Scientist: The target is a pectinesterase from Nitrospirota.

Target sequence: MGFEPNYIVVDGQAFSKAKLALDNHVYKNCQIDDCDLYYSGGQYELLDTHITNSRLILNHPAKGIYNALQIFKMKSPGSRIVFE

Starting binder: DSIILRLDSKSIKEQAKFLQDLTQNLGGFLEILAKKYKKTKGKSKKVKKVVKAFSKLIDKRYKEVEKAVKNKKSPFLSFSKDERKLAKELLND

Co-folded model of the target and the binder:
Amino acid sequence: MGFEPNYIVVDGQAFSKAKLALDNHVYKNCQIDDCDLYYSGGQYELLDTHITNSRLILNHPAKGIYNALQIFKMKSPGSRIVFE
Amino acid sequence: DSIILRLDSKSIKEQAKFLQDLTQNLGGFLEILAKKYKKTKGKSKKVKKVVKAFSKLIDKRYKEVEKAVKNKKSPFLSFSKDERKLAKELLND
């Protein structure tokens, strides 16, 4: 029999000046302030979670996808680079 | 090394889902296309044509996701079968 997805659940915690992983985590009812959030492209969830003054730090393979979007210089008036 | 983005809570939720969908569904094609574009310094007609087609499809798809989010619908952001087929045909592989 299969099990539920391999998520690490973080419930009701406050983080400050910490390094946190998004991949394979569910952050529920958390406060995240002045933190580094590392993301590689895996599954994650943010439920009732507030994030302030934080950075999203991209690793491979998500880093490569973001680079590809920037290299293409989506120049048409309707194009959007959403990861500033 | 790493790419660092400073985002607020709403932007992280929405835009990381966009990256998740692209990475898991079409990451390999996008990386190959980006390498070809960079190697030719954006001067190859074939590569530019493919990049332009992908940019328009991605932009249209993102606008649809923005509308779905504003209307409180769960967004689903992945390339359609037609979009993937077009990419393969234009890359000639």
């Amino acid at each position: 029999m299969g099990f539920e997805p391999n998520y690490i659940v973080v419930d009701g915690q406050a983080f400050s000046k910490a390094k946190l992983a998004l991949d394979n985590h569910v952050y529920k009812n958390c406060q995240i302030d002045d933190c580094d959030l590392y993301y590689s492209g895996g599954q994650y969830e943010l439920l009732d979670t507030h994030i302030t003054n934080s950075r999203l730090i991209l690793n491979h393979p998500a880093k490569g996808i973001y680079n590809a979007l920037q290299i293409f210089k989506m120049k048409s008036p309707g194009s959007r680079i959403v990861f500033e | 090394d790493s790419i660092i983005l400073r985002l607020d809570s709403k932007s992280i939720k929405e835009q990381a889902k966009f990256l998740q969908d692209l990475t898991q569904n079409l990451g390999g094609f996008l990386e190959i296309l980006a390498k070809k574009y960079k190697k030719t310094k954006g001067k190859s007609k074939k590569v530019k044509k493919v990049v332009k087609a992908f940019s328009k499809l991605i932009d249209k798809r993102y606008k649809e996701v923005e509308k779905a989010v504003k209307n409180k619908k769960s967004p689903f952001l992945s390339f359609s079968k037609d979009e993937r087929k077009l990419a393969k045909e234009l890359l000639n592989d």

Colleague: All structures and effects here are predictions, with no binding measurements behind them.

Scientist: What does Leu5Tyr do in the first trial?

Colleague: It makes a poorer predicted binder. Leu5, on the binder's strand, pairs backbones with target Leu56 and packs against target Leu56, Leu58, Tyr66 and Phe83. Tyrosine leaves no reliable binding geometry, perhaps because its polar-tipped ring fits this hydrophobic site badly.

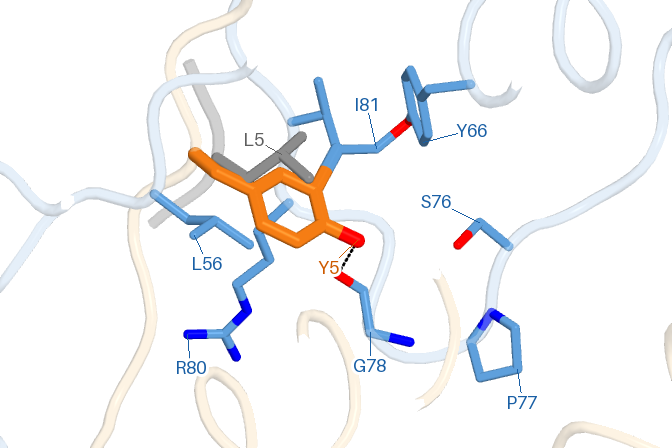
Leu5Tyr near target Leu56 and Tyr66, with the old side chain gray, the new one orange and target residues blue. Here and below, any dashes link polar atoms that lie close in one sampled model; the text follows the consensus of the predictions, so the two can differ.

Scientist: And Ile58Leu, in the binder's third helix?

Colleague: The calculation strongly favors it, and it becomes the parent. Isoleucine only grazes target Leu69 and Met74, whereas leucine packs against target Phe72 and Met74. Binder Phe18 also gains target Leu69 and Met74. Branching farther from the backbone probably lets the same hydrophobic volume fit better.

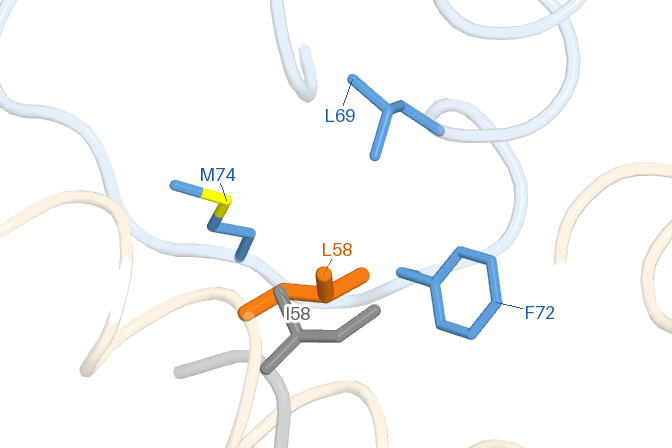
Ile58Leu with target Leu69, Phe72 and Met74.

Scientist: What about Arg6Tyr, Ile12Leu and Leu91Phe together?

Colleague: That design is far less likely to bind, by the model. Tyr6 replaces a like-charge encounter with target Arg55 by a hydrogen bond. In the first helix, Leu12 trades target Ile51 for Leu37, Arg55 and Leu56, while position 91 stays off the interface. Binder Phe18 loses target Met74, but no single cause stands out.

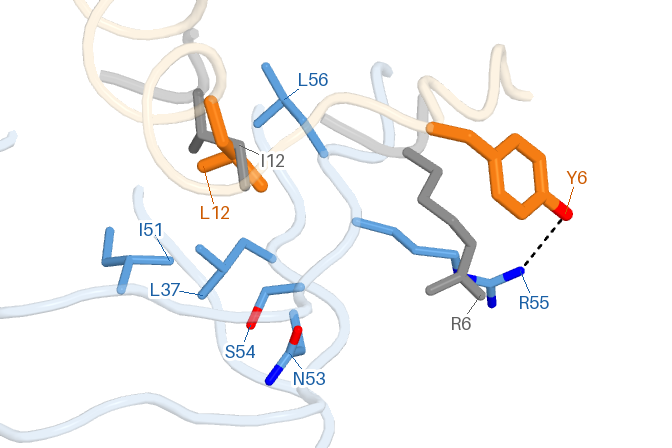
Ile12Leu and Arg6Tyr near target Leu37, Ile51, Arg55 and Leu56.

Scientist: How do Gln15Leu, Lys72Gly and Phe76Lys fare?

Colleague: They give a better predicted binder, and all three carry into the new parent. Gln15, in the first helix, hardly reaches target Leu56; leucine nestles against target Leu56, Tyr66, Val82 and Phe83. The two loop positions make no lasting contact. A nonpolar side chain in that hydrophobic patch plausibly helps, though its contribution isn't isolated.

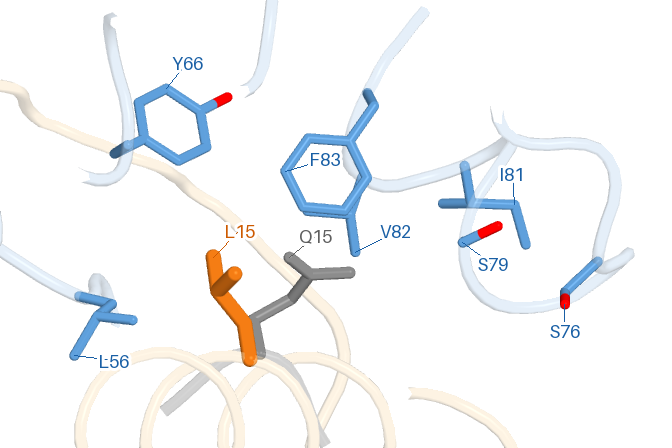
Gln15Leu with target Leu56, Tyr66, Val82 and Phe83.

Scientist: Next, Ile3Phe, Ala16Leu and Tyr62Met?

Colleague: These are strongly disfavored by the calculation. Phe3 keeps its strand pairing and adds target Asn67 and Phe83, and Leu16 reaches beyond target Tyr44 to Leu22, Tyr39 and Leu56. However, Met62 abandons target Met74, Gly78 and Ser79 for nearby residues, and binder Lys17 loses a hydrogen bond to target Tyr44's backbone. The added bulk may displace existing contacts.

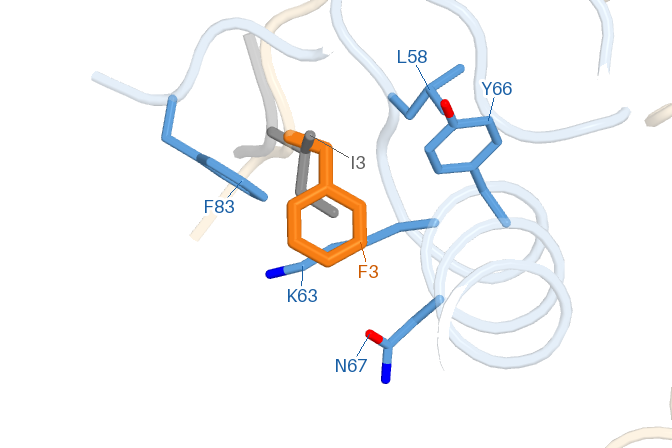
Ile3Phe with target Leu58, Lys63, Tyr66, Asn67 and Phe83.

Scientist: What follows from Leu5Ala, Ser55Ala and Leu58Phe?

Colleague: A much poorer predicted binder. Ala5 loses leucine's packing and backbone pairing, although binder Leu7 now pairs with target Ser54. Ala55 lacks the hydroxyl for a hydrogen bond to target Lys73's backbone, and Phe58 swaps target Met74 for Leu69. Any of these could contribute.

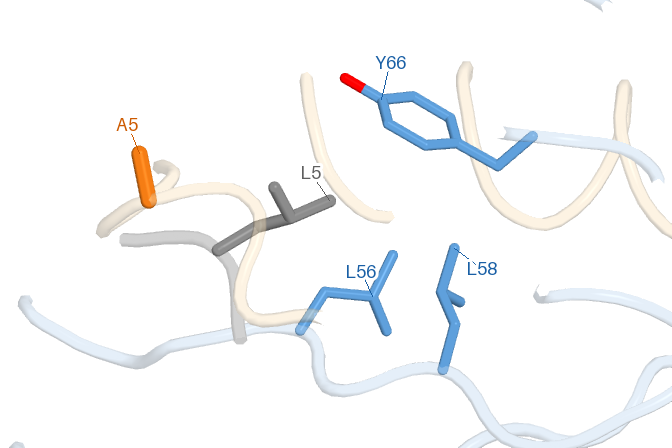
Leu5Ala with target Leu56, Leu58 and Tyr66.

Scientist: And Ile3Tyr, Tyr37Met and Leu58Ile?

Colleague: The model makes binding far less likely and finds no dependable arrangement. In the parent, Ile3 rests on target Lys63 and Tyr66, and Tyr37 on target Ile71. Undoing the favorable leucine at binder position 58 is a reasonable suspect, though the others may matter too.

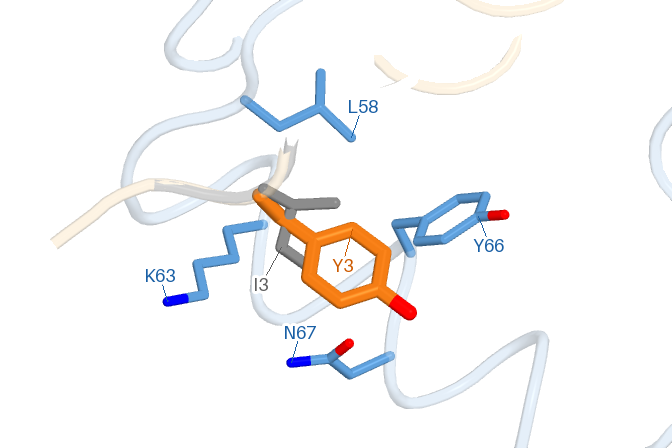
Ile3Tyr near target Leu58, Lys63, Tyr66 and Asn67.

Scientist: What about Ala53Ser alone?

Colleague: Predicted binding is essentially unchanged, so the parent stays. Neither residue at this third-helix position holds a target contact, which probably explains why a hydroxyl matters so little.

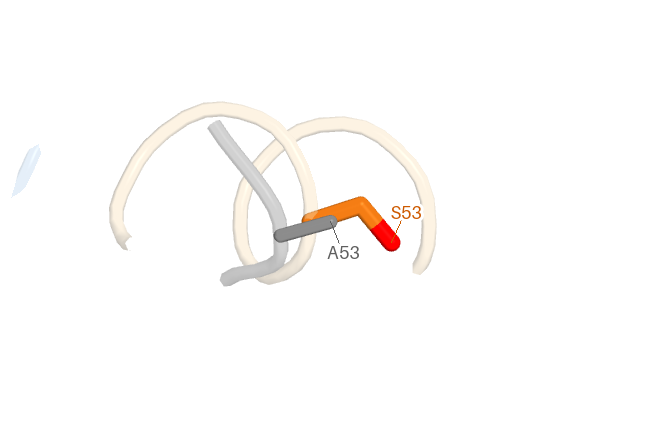
Ala53Ser, with no target residue close enough to draw.

Scientist: How about Ile3Met, Gln20Tyr and Leu33Met?

Colleague: The calculation heavily disfavors them. Met3 keeps isoleucine's contacts, and Met33 still meets target Phe72. Tyr20 hydrogen-bonds to target Gln43, giving up glutamine's bond to target Tyr44's backbone, and binder Lys17 loses its packing and a hydrogen bond there too. Disturbing that polar anchor may be the cost.

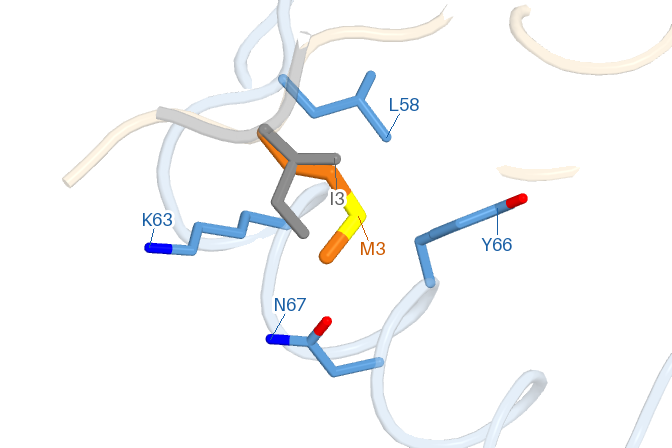
Ile3Met with target Leu58, Lys63, Tyr66 and Asn67.

Scientist: Then Leu19Trp, Gln20Ala and Lys38Tyr?

Colleague: They yield a far poorer predicted binder, with no trustworthy placement. The parent's Leu19 sits against target Leu58, Ile65 and Tyr66, where tryptophan may be too large. Alanine cannot make Gln20's hydrogen bond, while Lys38 only brushes target Ile71. Their effects can't be separated.

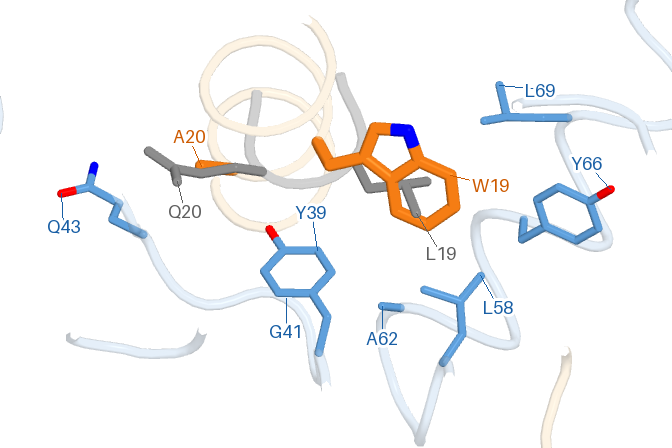
Leu19Trp and Gln20Ala near target Gln43, Leu58 and Tyr66.

Scientist: Does Ser9Asn change anything?

Colleague: The calculation is about neutral, and the parent remains. Both small polar residues hydrogen-bond to target Ile51's backbone, with packing shifting from target Ile51 to His50. Keeping that bond may be enough.

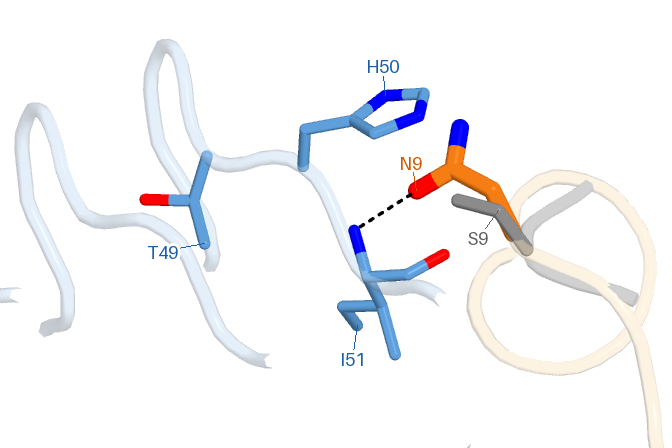
Ser9Asn with target Thr49, His50 and Ile51.

Scientist: And Ile4Leu, on the strand?

Colleague: It is about as likely to bind, by the model, and isn't kept. Leucine retains target Ile57 but releases Arg55, which binder Ile12 picks up. Either hydrophobic shape seems adequate.

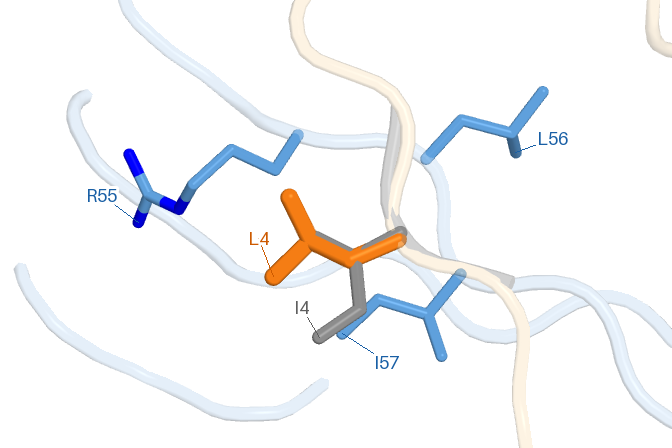
Ile4Leu with target Arg55, Leu56 and Ile57.

Scientist: What of Ala16Leu, Leu19Met and Glu66Tyr?

Colleague: That combination is a much poorer predicted binder. Leu16 again spreads toward target Leu22, Tyr39 and Leu56, and again binder Lys17 loses a hydrogen bond to target Tyr44. Met19 exchanges target Leu58 for Ala62, and Tyr66 on the binder finds no steady partner. Binder Leu15 also loses target Tyr66, suggesting the first helix sits less well.

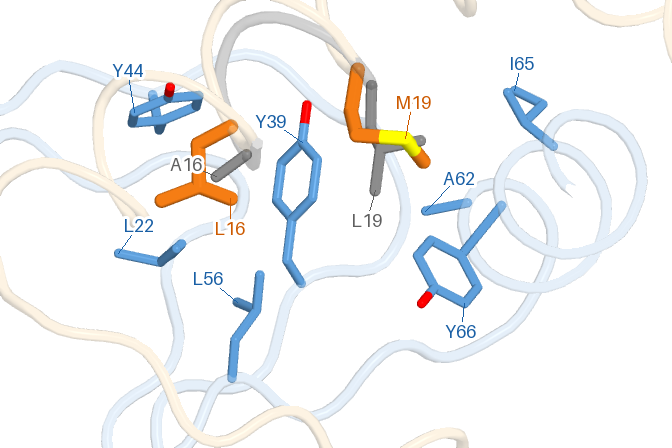
Leu19Met and Ala16Leu with target Tyr39, Tyr44, Ile65 and Tyr66.

Scientist: And Ile4Val, Leu5Asn and Thr23Ile?

Colleague: The calculation disfavors them. Ile23 extends from target Gly41 to Pro61, Ala62 and Ile65, but Val4 and Asn5 scarcely meet the target, and the backbone pairing with target Leu56 disappears. Extra helix packing apparently fails to compensate for a loosened strand.

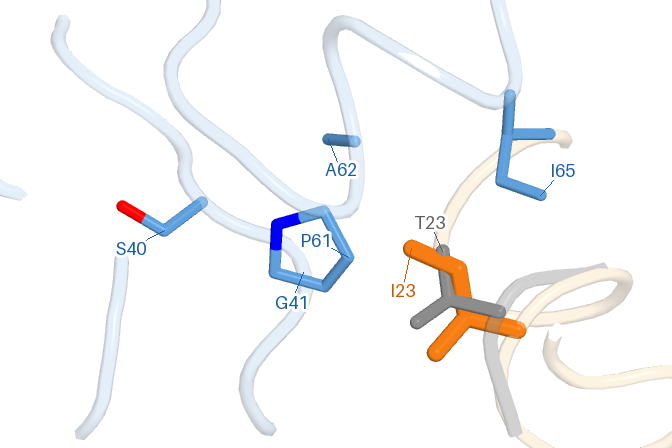
Thr23Ile with target Gly41, Pro61, Ala62 and Ile65.

Scientist: What does reversing a charge with Arg6Asp do?

Colleague: It leaves predicted binding about level. Arginine packs against target Arg55 despite their like charges. Aspartate could attract that residue, but it makes only glancing contact and no salt bridge. The parent stays.

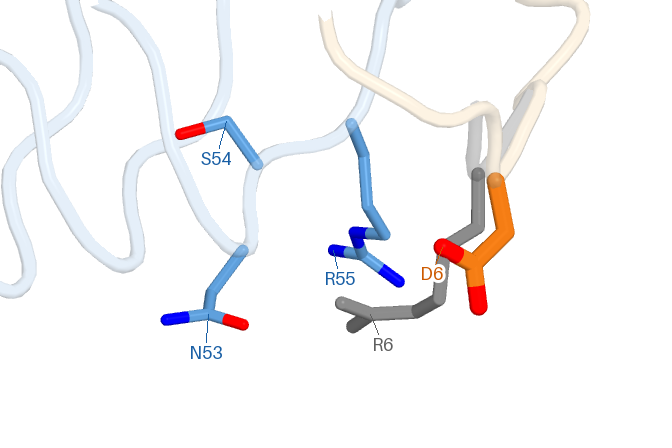
Arg6Asp with target Asn53, Ser54 and Arg55.

Scientist: And Arg6Ala?

Colleague: Again the calculation shows no real preference, so it isn't adopted. Alanine merely skims target Ser54 and Arg55. Since positive, negative and small neutral residues fare alike, this side chain seems to contribute little overall.

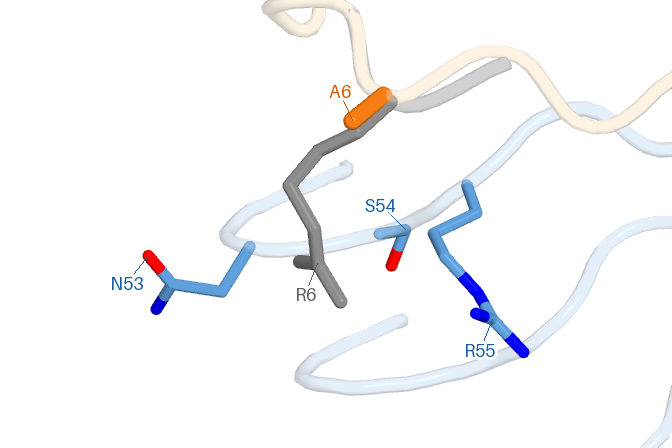
Arg6Ala with target Asn53, Ser54 and Arg55.

Scientist: What about Phe54Tyr, in the third helix?

Colleague: It gives a comparable predicted binder, and the parent stands. Both rings pack against target Phe72, and the hydroxyl adds no hydrogen bond to the target.

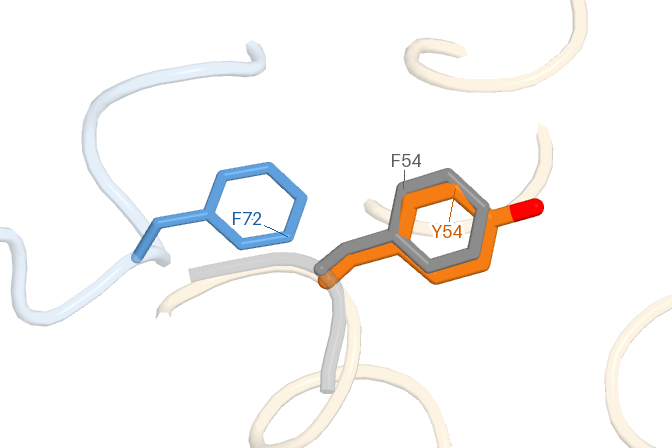
Phe54Tyr with target Phe72.

Scientist: And Leu5Val, Gln20Trp and Ser55Leu?

Colleague: Binding becomes far less likely, by the model, and no convincing complex emerges. Valine shortens the side chain facing target Leu58 and Tyr66, while the other substitutions replace hydrogen-bonding residues beside target Tyr44 and Lys73 with bulkier, greasier ones. All three could hurt.

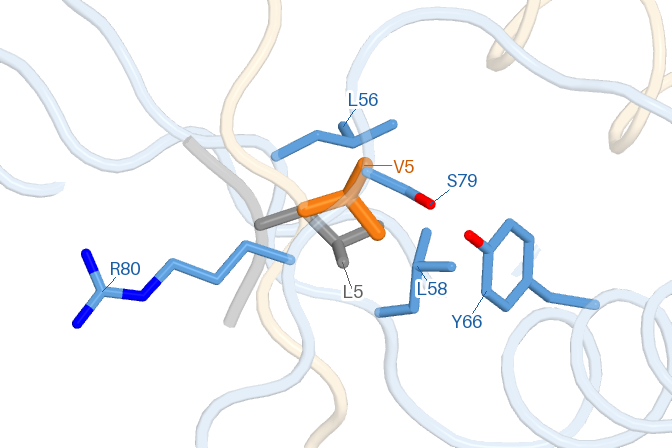
Leu5Val near target Leu56, Leu58 and Tyr66.

Scientist: Which design is best overall?

Colleague: The parent carrying Gln15Leu, Ile58Leu, Lys72Gly and Phe76Lys. It is a far better predicted binder than the start, with a confidently modelled interface.

Final binder: DSIILRLDSKSIKELAKFLQDLTQNLGGFLEILAKKYKKTKGKSKKVKKVVKAFSKLLDKRYKEVEKAVKNGKSPKLSFSKDERKLAKELLND

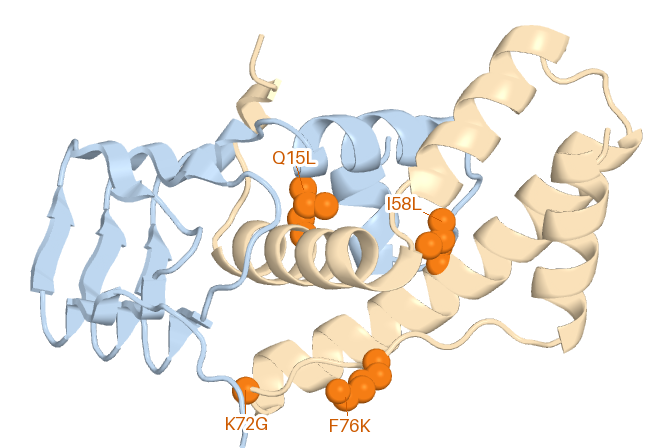
The final complex, with the target pale blue, the binder pale orange and side chains changed from the start as orange spheres.

Scientist: So what does this target want from a binder?

Colleague: The predictions favor a strand whose Ile3 and Leu5 pair backbones with target Leu58 and Leu56 while packing against target Tyr66. They favor leucines at binder positions 15 and 19 on the same hydrophobic patch, and Phe18 against target Leu69, Met74 and Phe83. The clearest single gain is leucine at binder position 58, against target Phe72 and Met74, with an aromatic ring at position 54 alongside.

Around these, the favored design keeps hydrogen bonds from binder Lys17 and Gln20 to target Tyr44 and from binder Ser55 to target Lys73, plus Lys17's salt bridge to target Glu45. Binder positions 4, 6, 9 and 53 tolerate the substitutions tried singly.

The predictions argue against tyrosine at binder position 5 and isoleucine at 58. More tentatively, since those substitutions come in groups, they discourage shrinking Leu5, replacing Ile3 or Gln20, and enlarging Ala16 or Leu19, even where that adds contacts.